Substitutions in a minibinder against HadB

The surface that the binder covers on HadB, a subunit of a bacterial (3R)-hydroxyacyl-ACP dehydratase, consists of an exposed β-strand, the loop leading into it and a neighbouring helix rich in methionine and glycine. Charged side chains project from the strand and its surroundings. Effects on binding, like the structures described here, are inferred by computation and have not been observed experimentally.

Target sequence: MSLRKFSDVSVGELLPEKSVTLTRGNLANYAGVSGDPNPIHFSDEVARLAGLPDVVAHGMLSMGIGAGYVTEWLGDPGAVTEYNVRFTSPVIVAADKAAEIEFTAKVKSIDEESKTAVLAIVAKSEGKKIFGRATATVRLA

Starting binder, 91 residues: MTIRMRVEDGRVSVEYERDRGKRFEVFSADVSGASDSEAQFGALELFLLVADKFEGAESLSDEEIEEKIEEFRREIEEARKDPNSPFSVFR

Structure prediction before any mutation:
């Protein structure tokens, strides 16, 4: 994989749109790996008591997938110098329906001196934004 | 909540910010001895752990947040002793 070239990037450019699917099986597997014991991610009763329609994905999982979306476009995860995410809404995952997170992003600014770009990232689940302000600063070749 | 990661001038930092509230520096370290790739990879892993640790912390007092930060710092100090850890480059 090669790092995206500065000459190939322009302000206003849209990154390819990407949809990522999450199931309760994915959440259960992640809870086992991460060691997060919070039952709001796997118990319908706890989710209901919290006022939610279904269990929720781990916030870090959604943010980590967002970082992967950026690095796939960038070509080198080592070239992300800033990543700022306001997490505002959980991803709801029903028992019998996979959740979908749709990622889009736009090149908000570039800096010729440092050969960097700032990306503005939008993530939606069921039409609702799950991030507020979300940006990544990346180095380009 | 907002989590902010930055790798600049041989330093890594990660901050937690509650909505309409104070920013807390959760962890920072010298990474000038590491390659850019190692430093940035460690920073992203740190970002994800902070996001996990502070999920649901919006209702906590400033004092409770500072206690979580202190606990988190101890965890990272222990983790970086493992040379295979992405955090071993932090100093």
């Amino acid at each position: 994989m090669s790092l995206r070239k500065f000459s190939d990037v322009s302000v206003g450019e849209l990154l390819p749109e990407k949809s990522v699917t999450l199931t309760r099986g994915n959440l259960a597997n992640y809870a086992g790996v991460s060691g997060d014991p919070n039952p709001i991610h796997f118990s319908d009763e706890v989710a209901r008591l919290a006022g939610l329609p279904d269990v929720v994905a781990h916030g870090m999982l959604s943010m980590g997938i967002g970082a992967g979306y950026v690095t796939e476009w960038l070509g080198d995860p080592g070239a992300v110098t800033e990543y700022n995410v306001r997490f505002t809404s959980p991803v709801i995952v029903a028992a019998d329906k996979a959740a979908e997170i749709e990622f889009t992003a736009k090149v908000k600014s570039i800096d010729e001196e440092s050969k960097t770009a700032v990306l503005a990232i939008v993530a939606k689940s069921e039409g609702k934004k799950i991030f507020g302000r979300a940006t990544a600063t990346v180095r380009l070749a | 909540m907002t989590i902010r990661m930055r790798v600049e001038d041989g330093r890594v930092s990660v901050e937690y910010e509650r909505d309409r509230g104070k920013r807390f520096e959760v962890f920072s370290a010298d990474v000038s001895g590491a390659s850019d790739s190692e430093a940035q990879f460690g920073a992203l892993e740190l970002f994800l752990l902070v996001a996990d640790k502070f999920e649901g912390a919006e209702s906590l007092s400033d004092e409770e947040i500072e206690e979580k930060i202190e606990e988190f710092r101890r965890e990272i100090e222990e983790a970086r002793k493992d040379p295979n850890s992405p955090f071993s480059v932090f100093r």

In the starting model, binder Met1, Ile3, Met5 and Val7 form backbone hydrogen bonds with target Phe87, Val85, Tyr83 and Thr81, respectively, extending the target's sheet. The binder's first helix lies alongside, reaching from the loop at target Gly78 to the helix at target Met60. Each candidate is made from, and compared with, the best binder so far, called the reference.

The first candidate carries p.Ile3Val, and predicted binding is essentially unchanged. Valine keeps the backbone hydrogen bond from the binder's first strand to target Val85. Both residues are hydrophobic, β-branched and well suited to strands, so the extra carbon of isoleucine appears to matter little. The starting design remains the reference.

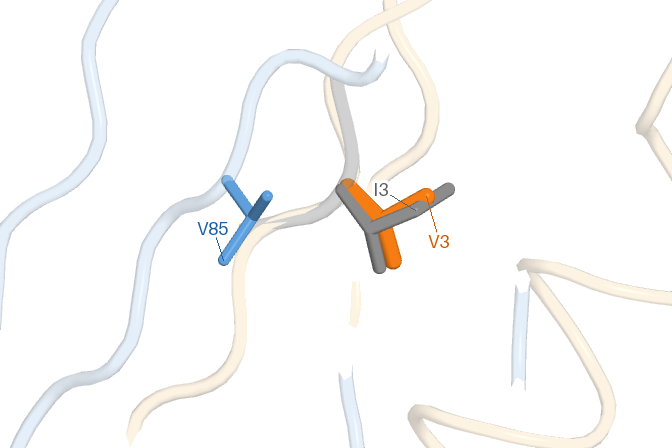
Binder p.Ile3Val beside target Val85, with the old side chain in gray, the new one in orange and the target in blue. Here and below, any dashes link polar atoms that lie close in one sampled model; the text follows the consensus of the predictions, so the two can differ.

With p.Met1Thr, predicted affinity falls sharply. Binder Met1 begins the first strand and bonds through its backbone to target Phe87, whereas the threonine candidate cannot be placed reliably on the target. Threonine has the same backbone groups, which suggests that the long, nonpolar methionine side chain also contributes. Met1 is retained.

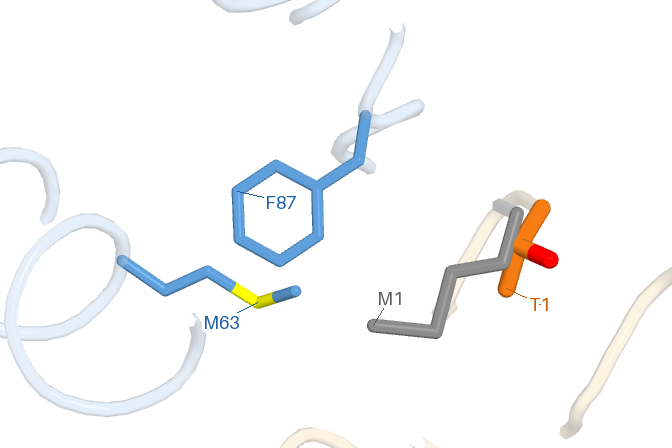
Binder p.Met1Thr with target Met63 and Phe87.

The substitution p.Ile3Gln makes the design much less likely to bind, by the model. No dependable arrangement of the complex emerges, so the fate of the bond to target Val85 is unknown. Given the tolerance for valine, this position probably needs a nonpolar side chain, and a partly buried amide would lack hydrogen-bond partners. The reference keeps isoleucine.

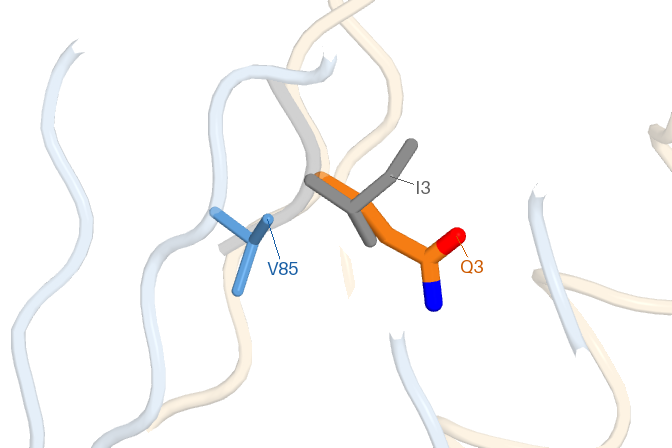
Binder p.Ile3Gln next to target Val85.

Together, p.Ser28Ala and p.Gln40Asn are expected to enhance affinity. Binder position 28, in the third strand, has no consistent contact with the target as either residue. In the first helix, binder Gln40 rests against target Gly78, Ala79 and Val80 and hydrogen-bonds to the Ala79 backbone. The shorter asparagine touches target Gly78 and bonds to that backbone instead. This shift is a plausible source of the gain, but the effects of the two substitutions cannot be separated. Both enter the reference.

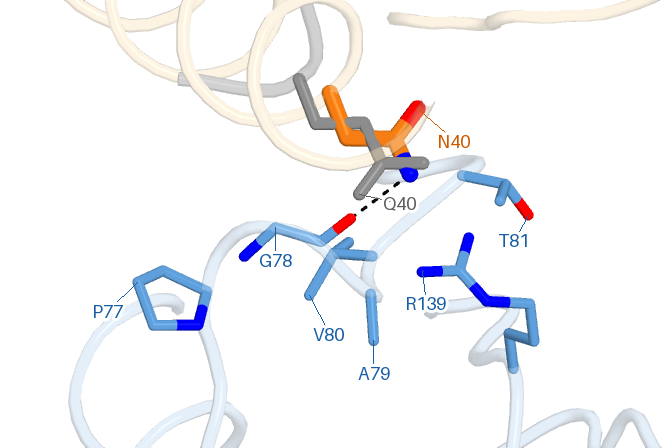
Binder p.Gln40Asn with target Pro77 to Thr81 and Arg139.

Predicted binding is weaker with p.Asn40Asp. The aspartate contacts target Gly78 and Val80 and forms a salt bridge with target Arg139, but the hydrogen bond to the Gly78 backbone is gone. Aspartate has nearly the shape of asparagine yet cannot donate a hydrogen bond from its side chain, and the new charge pair apparently does not compensate. Asn40 stays in the binder.

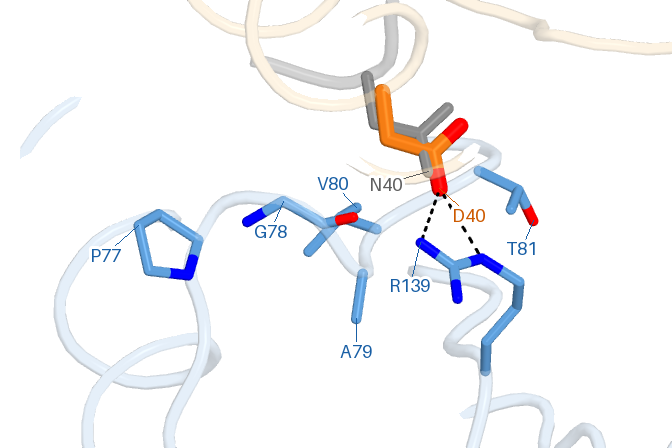
Binder p.Asn40Asp near target Gly78, Val80 and Arg139.

For p.Ala51Lys, the model gives a large fall in affinity. Binder Ala51, in the first helix, sits against target Met60 and Met63, and with lysine there the bound geometry becomes uncertain. A long, charged side chain is probably hard to accommodate where a methyl group meets two methionines. The substitution is dropped.

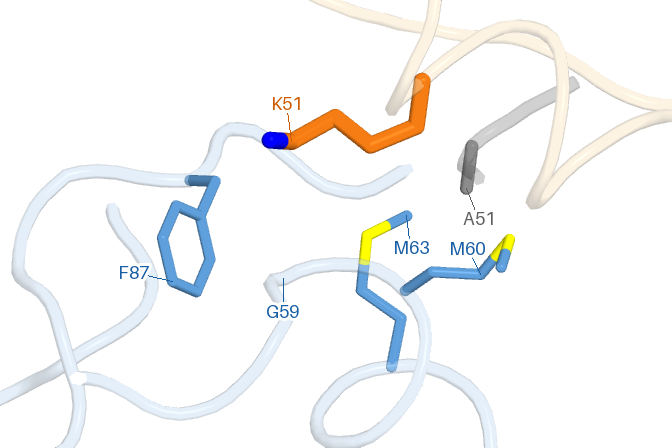
Binder p.Ala51Lys among target Gly59, Met60, Met63 and Phe87.

The candidate bearing p.Met5Leu has far weaker predicted binding. Binder Met5 pairs with the backbone of target Tyr83 and lies against target Val80, Glu82 and Tyr83, while the leucine version yields no trustworthy complex. Both side chains are hydrophobic, so shape is the likelier cause: branched leucine may not fit a space that slender, flexible methionine can follow. Methionine is kept.

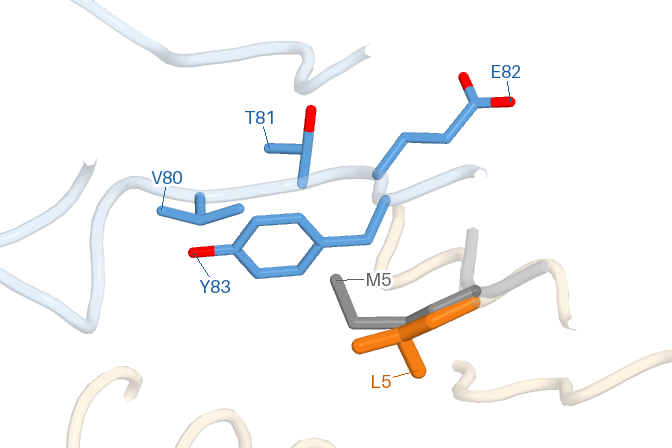
Binder p.Met5Leu along target Val80 to Tyr83.

Predicted affinity rises with p.Asp36Glu. In the binder's first helix, Asp36 only grazes target Gly78 and Arg139 in the current reference, although it forms a salt bridge with that arginine in the starting design. Glutamate restores the bridge, presumably because its additional methylene brings the carboxylate within easier reach. This candidate becomes the reference.

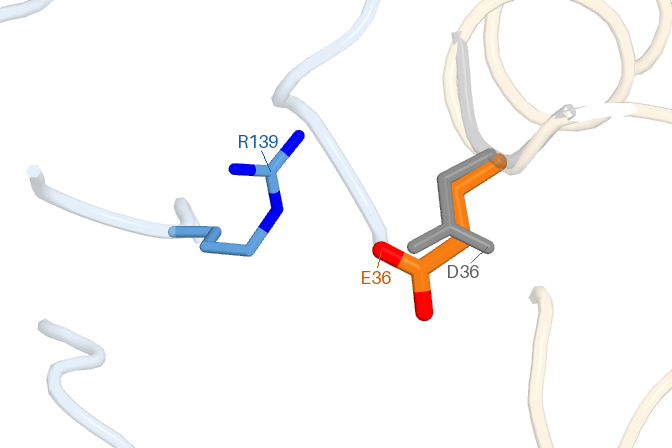
Binder p.Asp36Glu with target Arg139, the old binder superimposed on the new pose.

The substitution p.Thr2Ile is expected to reduce affinity greatly. Threonine and isoleucine at this first-strand position both lie against target Arg86, so the contacts alone do not explain the result. One possibility is that a larger, wholly nonpolar group is a poor neighbour for the charged arginine. The reference is unchanged.

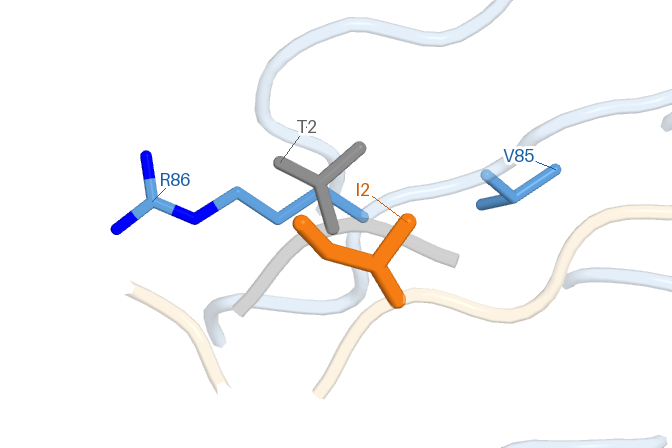
Binder p.Thr2Ile opposite target Val85 and Arg86.

With p.Asn40Leu, predicted binding is much weaker. Leucine still touches target Gly78 and Val80 and also reaches Pro77, but it cannot make the side-chain hydrogen bond to the Gly78 backbone. Binder Met5 also loses its packing against target Val80, Thr81 and Tyr83, suggesting that the disturbance spreads to the paired strand. As both aspartate and leucine fare worse than asparagine, an amide that bonds to the loop seems to be what matters. Asparagine is retained.

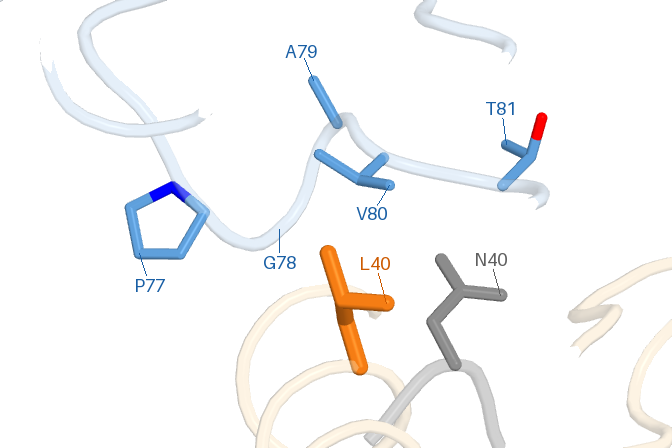
Binder p.Asn40Leu beside target Pro77 to Thr81.

Introducing p.Thr2Asp leaves predicted affinity about where it was. Aspartate contacts target Arg86 as threonine does, and no salt bridge appears despite the opposite charges. Set beside the isoleucine result, this suggests that a small polar residue suits binder position 2, with no added benefit from a negative charge. The reference keeps threonine.

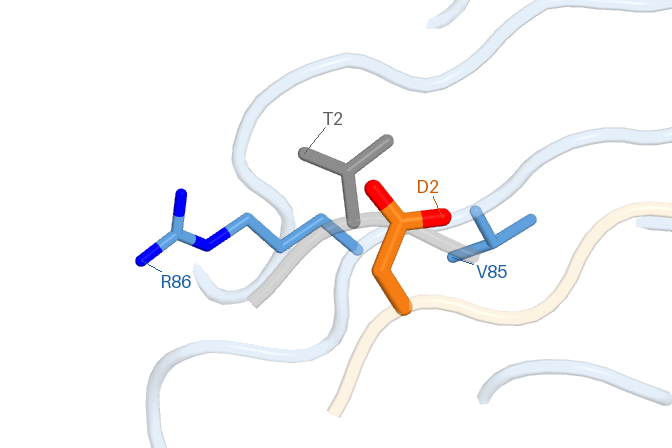
Binder p.Thr2Asp with target Val85 and Arg86.

By the model, p.Arg4Val makes binding far less likely. Valine preserves the contact that this first-strand arginine makes with target Asn84, but elsewhere binder Ala51 parts from target Met63. A shift in how the binder sits may be involved, although the local contacts offer no clear explanation. Arg4 remains in the binder.

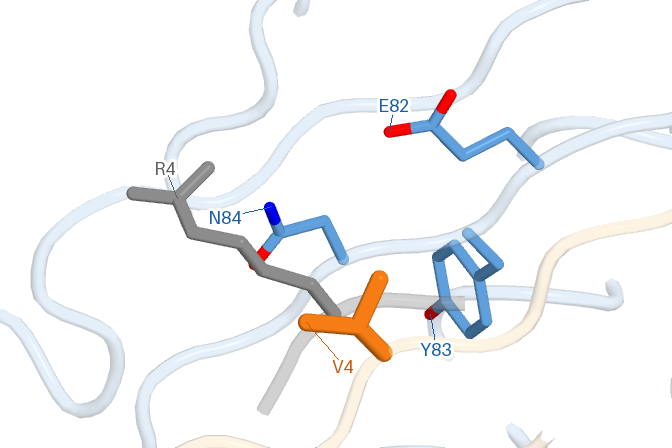
Binder p.Arg4Val across from target Glu82, Tyr83 and Asn84.

A steep fall in predicted affinity follows p.Ile3Arg. The backbone bond to target Val85 persists, and the arginine gains a contact with target Met63. That contact brings a charged side chain to a nonpolar surface, where shedding water is likely to be costly. The same preference would account for valine being tolerated and glutamine being disfavored. Isoleucine stays.

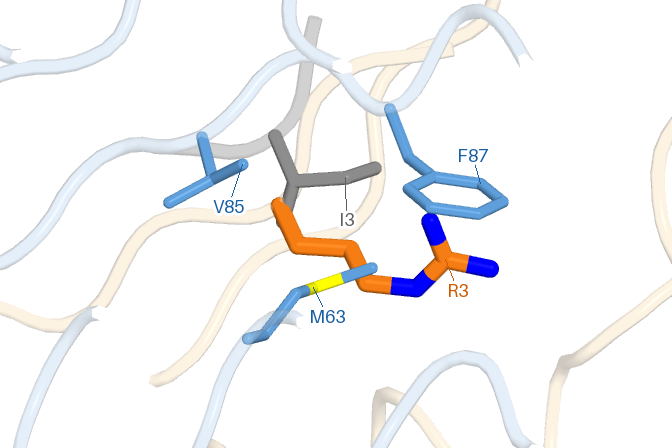
Binder p.Ile3Arg with target Met63, Val85 and Phe87.

The candidate combining p.Ser37Asp and p.Phe47Tyr shows much weaker predicted binding. Both positions are in the binder's first helix, where Ser37 lightly brushes target Asp76 and Gly78, and Phe47 nestles against target Met63, Tyr83 and Val85. The altered binder has no reliable placement. The new aspartate might repel target Asp76, or the tyrosine hydroxyl might crowd a hydrophobic site, but neither substitution can be singled out. Neither is carried forward.

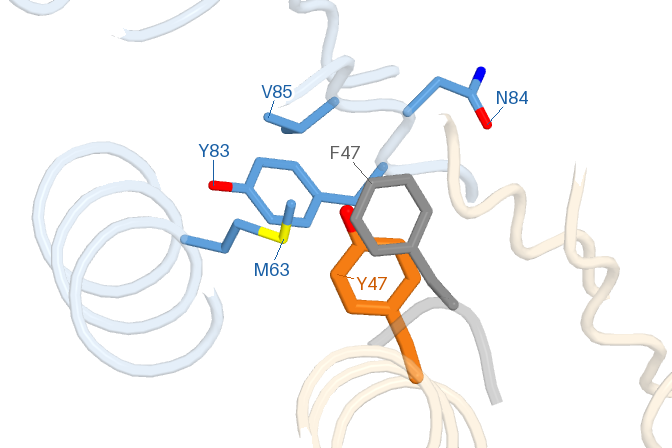
Binder p.Phe47Tyr with target Met63, Tyr83, Asn84 and Val85.

The substitution p.Glu75Ala is expected to reduce affinity. Binder position 75 lies in the second helix and makes no sustained contact with the target before or after the change. At the interface, binder Leu44 loses its contact with target Ala67. The effect is presumably indirect, and the contacts do not reveal how it arises. Glutamate is kept.

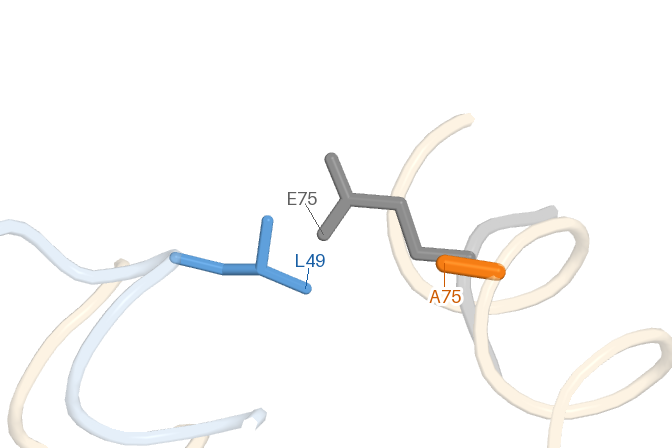
Binder p.Glu75Ala, shown with target Leu49.

Predicted affinity falls a long way with p.Ala51Trp. In the reference, binder Ala51 touches target Met63, and with tryptophan the model settles on no credible complex. Since a charged lysine and a largely nonpolar tryptophan have similar outcomes, lack of room is the simplest inference. The reference retains alanine.

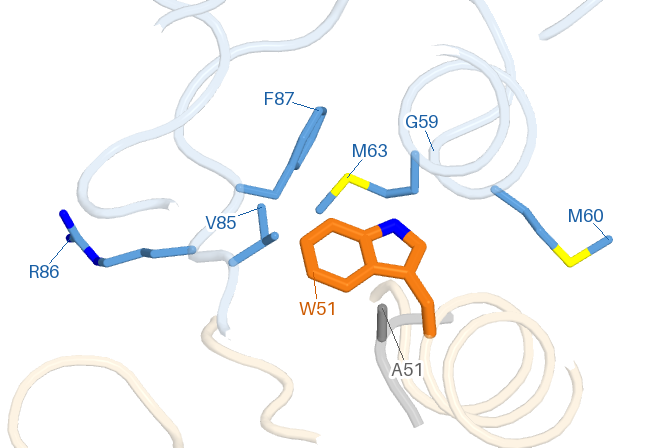
Binder p.Ala51Trp amid target Gly59, Met60, Met63 and Val85 to Phe87.

With p.Asp52Arg, predicted binding is stronger. Binder Asp52, in the first helix, touches target Met60, whereas arginine lies against target Tyr30. Arginine often interacts favorably with aromatic rings, and the change also removes a negative charge that sits near target Asp36 in the starting model. Elsewhere, binder Met1 gains packing against target Met60, Met63 and Phe87, while binder Leu44 loses contact with target Ala67 and Tyr83, and binder Phe47 with target Val85. The gain may therefore reflect a resettling of the interface as well as the new local contact. The substitution is adopted.

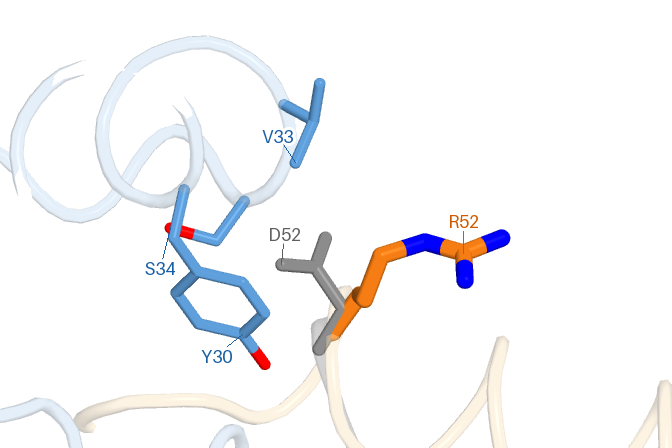
Binder p.Asp52Arg with target Tyr30, Val33 and Ser34, the old binder superimposed on the new pose.

This candidate is the best design overall, carrying p.Ser28Ala, p.Asp36Glu, p.Gln40Asn and p.Asp52Arg. Its predicted binding is far stronger than that of the starting design, and its interface is modelled with confidence.

Final binder sequence: MTIRMRVEDGRVSVEYERDRGKRFEVFAADVSGASESEANFGALELFLLVARKFEGAESLSDEEIEEKIEEFRREIEEARKDPNSPFSVFR

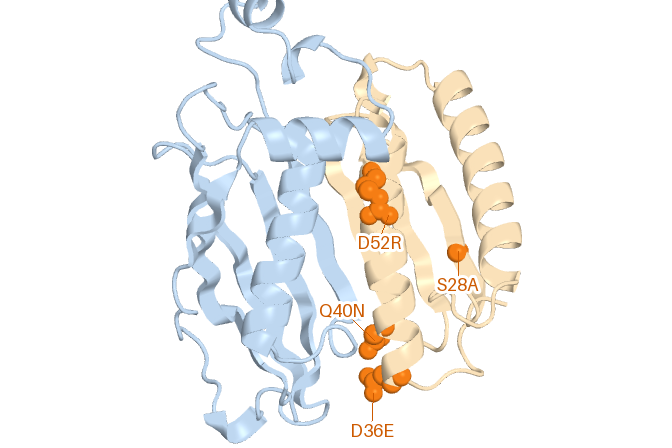
The whole final complex, with the target in pale blue, the binder in pale orange and side chains that differ from the start as orange spheres.

The predictions favor a binder that pairs a strand with target Thr81 to Phe87 and covers the adjacent surface with nonpolar side chains of the right shape. On that binder strand, this means methionine at positions 1 and 5 and isoleucine or valine at position 3. The strand's other face is best kept polar, with threonine or aspartate at position 2 and arginine at position 4. Salt bridges from binder Arg6 to target Glu82 and from binder Asp19 to target Arg86 appear in both the starting and final models, although no candidate tests them.

Along the binder's first helix, the predictions favor glutamate at position 36 to reach target Arg139, asparagine at 40 to bond with the backbone of target Gly78, a small alanine at 51 beside target Met60, and arginine at 52 against target Tyr30. Phenylalanine at 47 is the cautious choice, since its replacement is examined only alongside another substitution. The changes to avoid, by the model, are long polar or charged residues at binder position 3, bulk at 51, loss of the amide at 40, and the branched replacements tried at 1, 2, 4 and 5.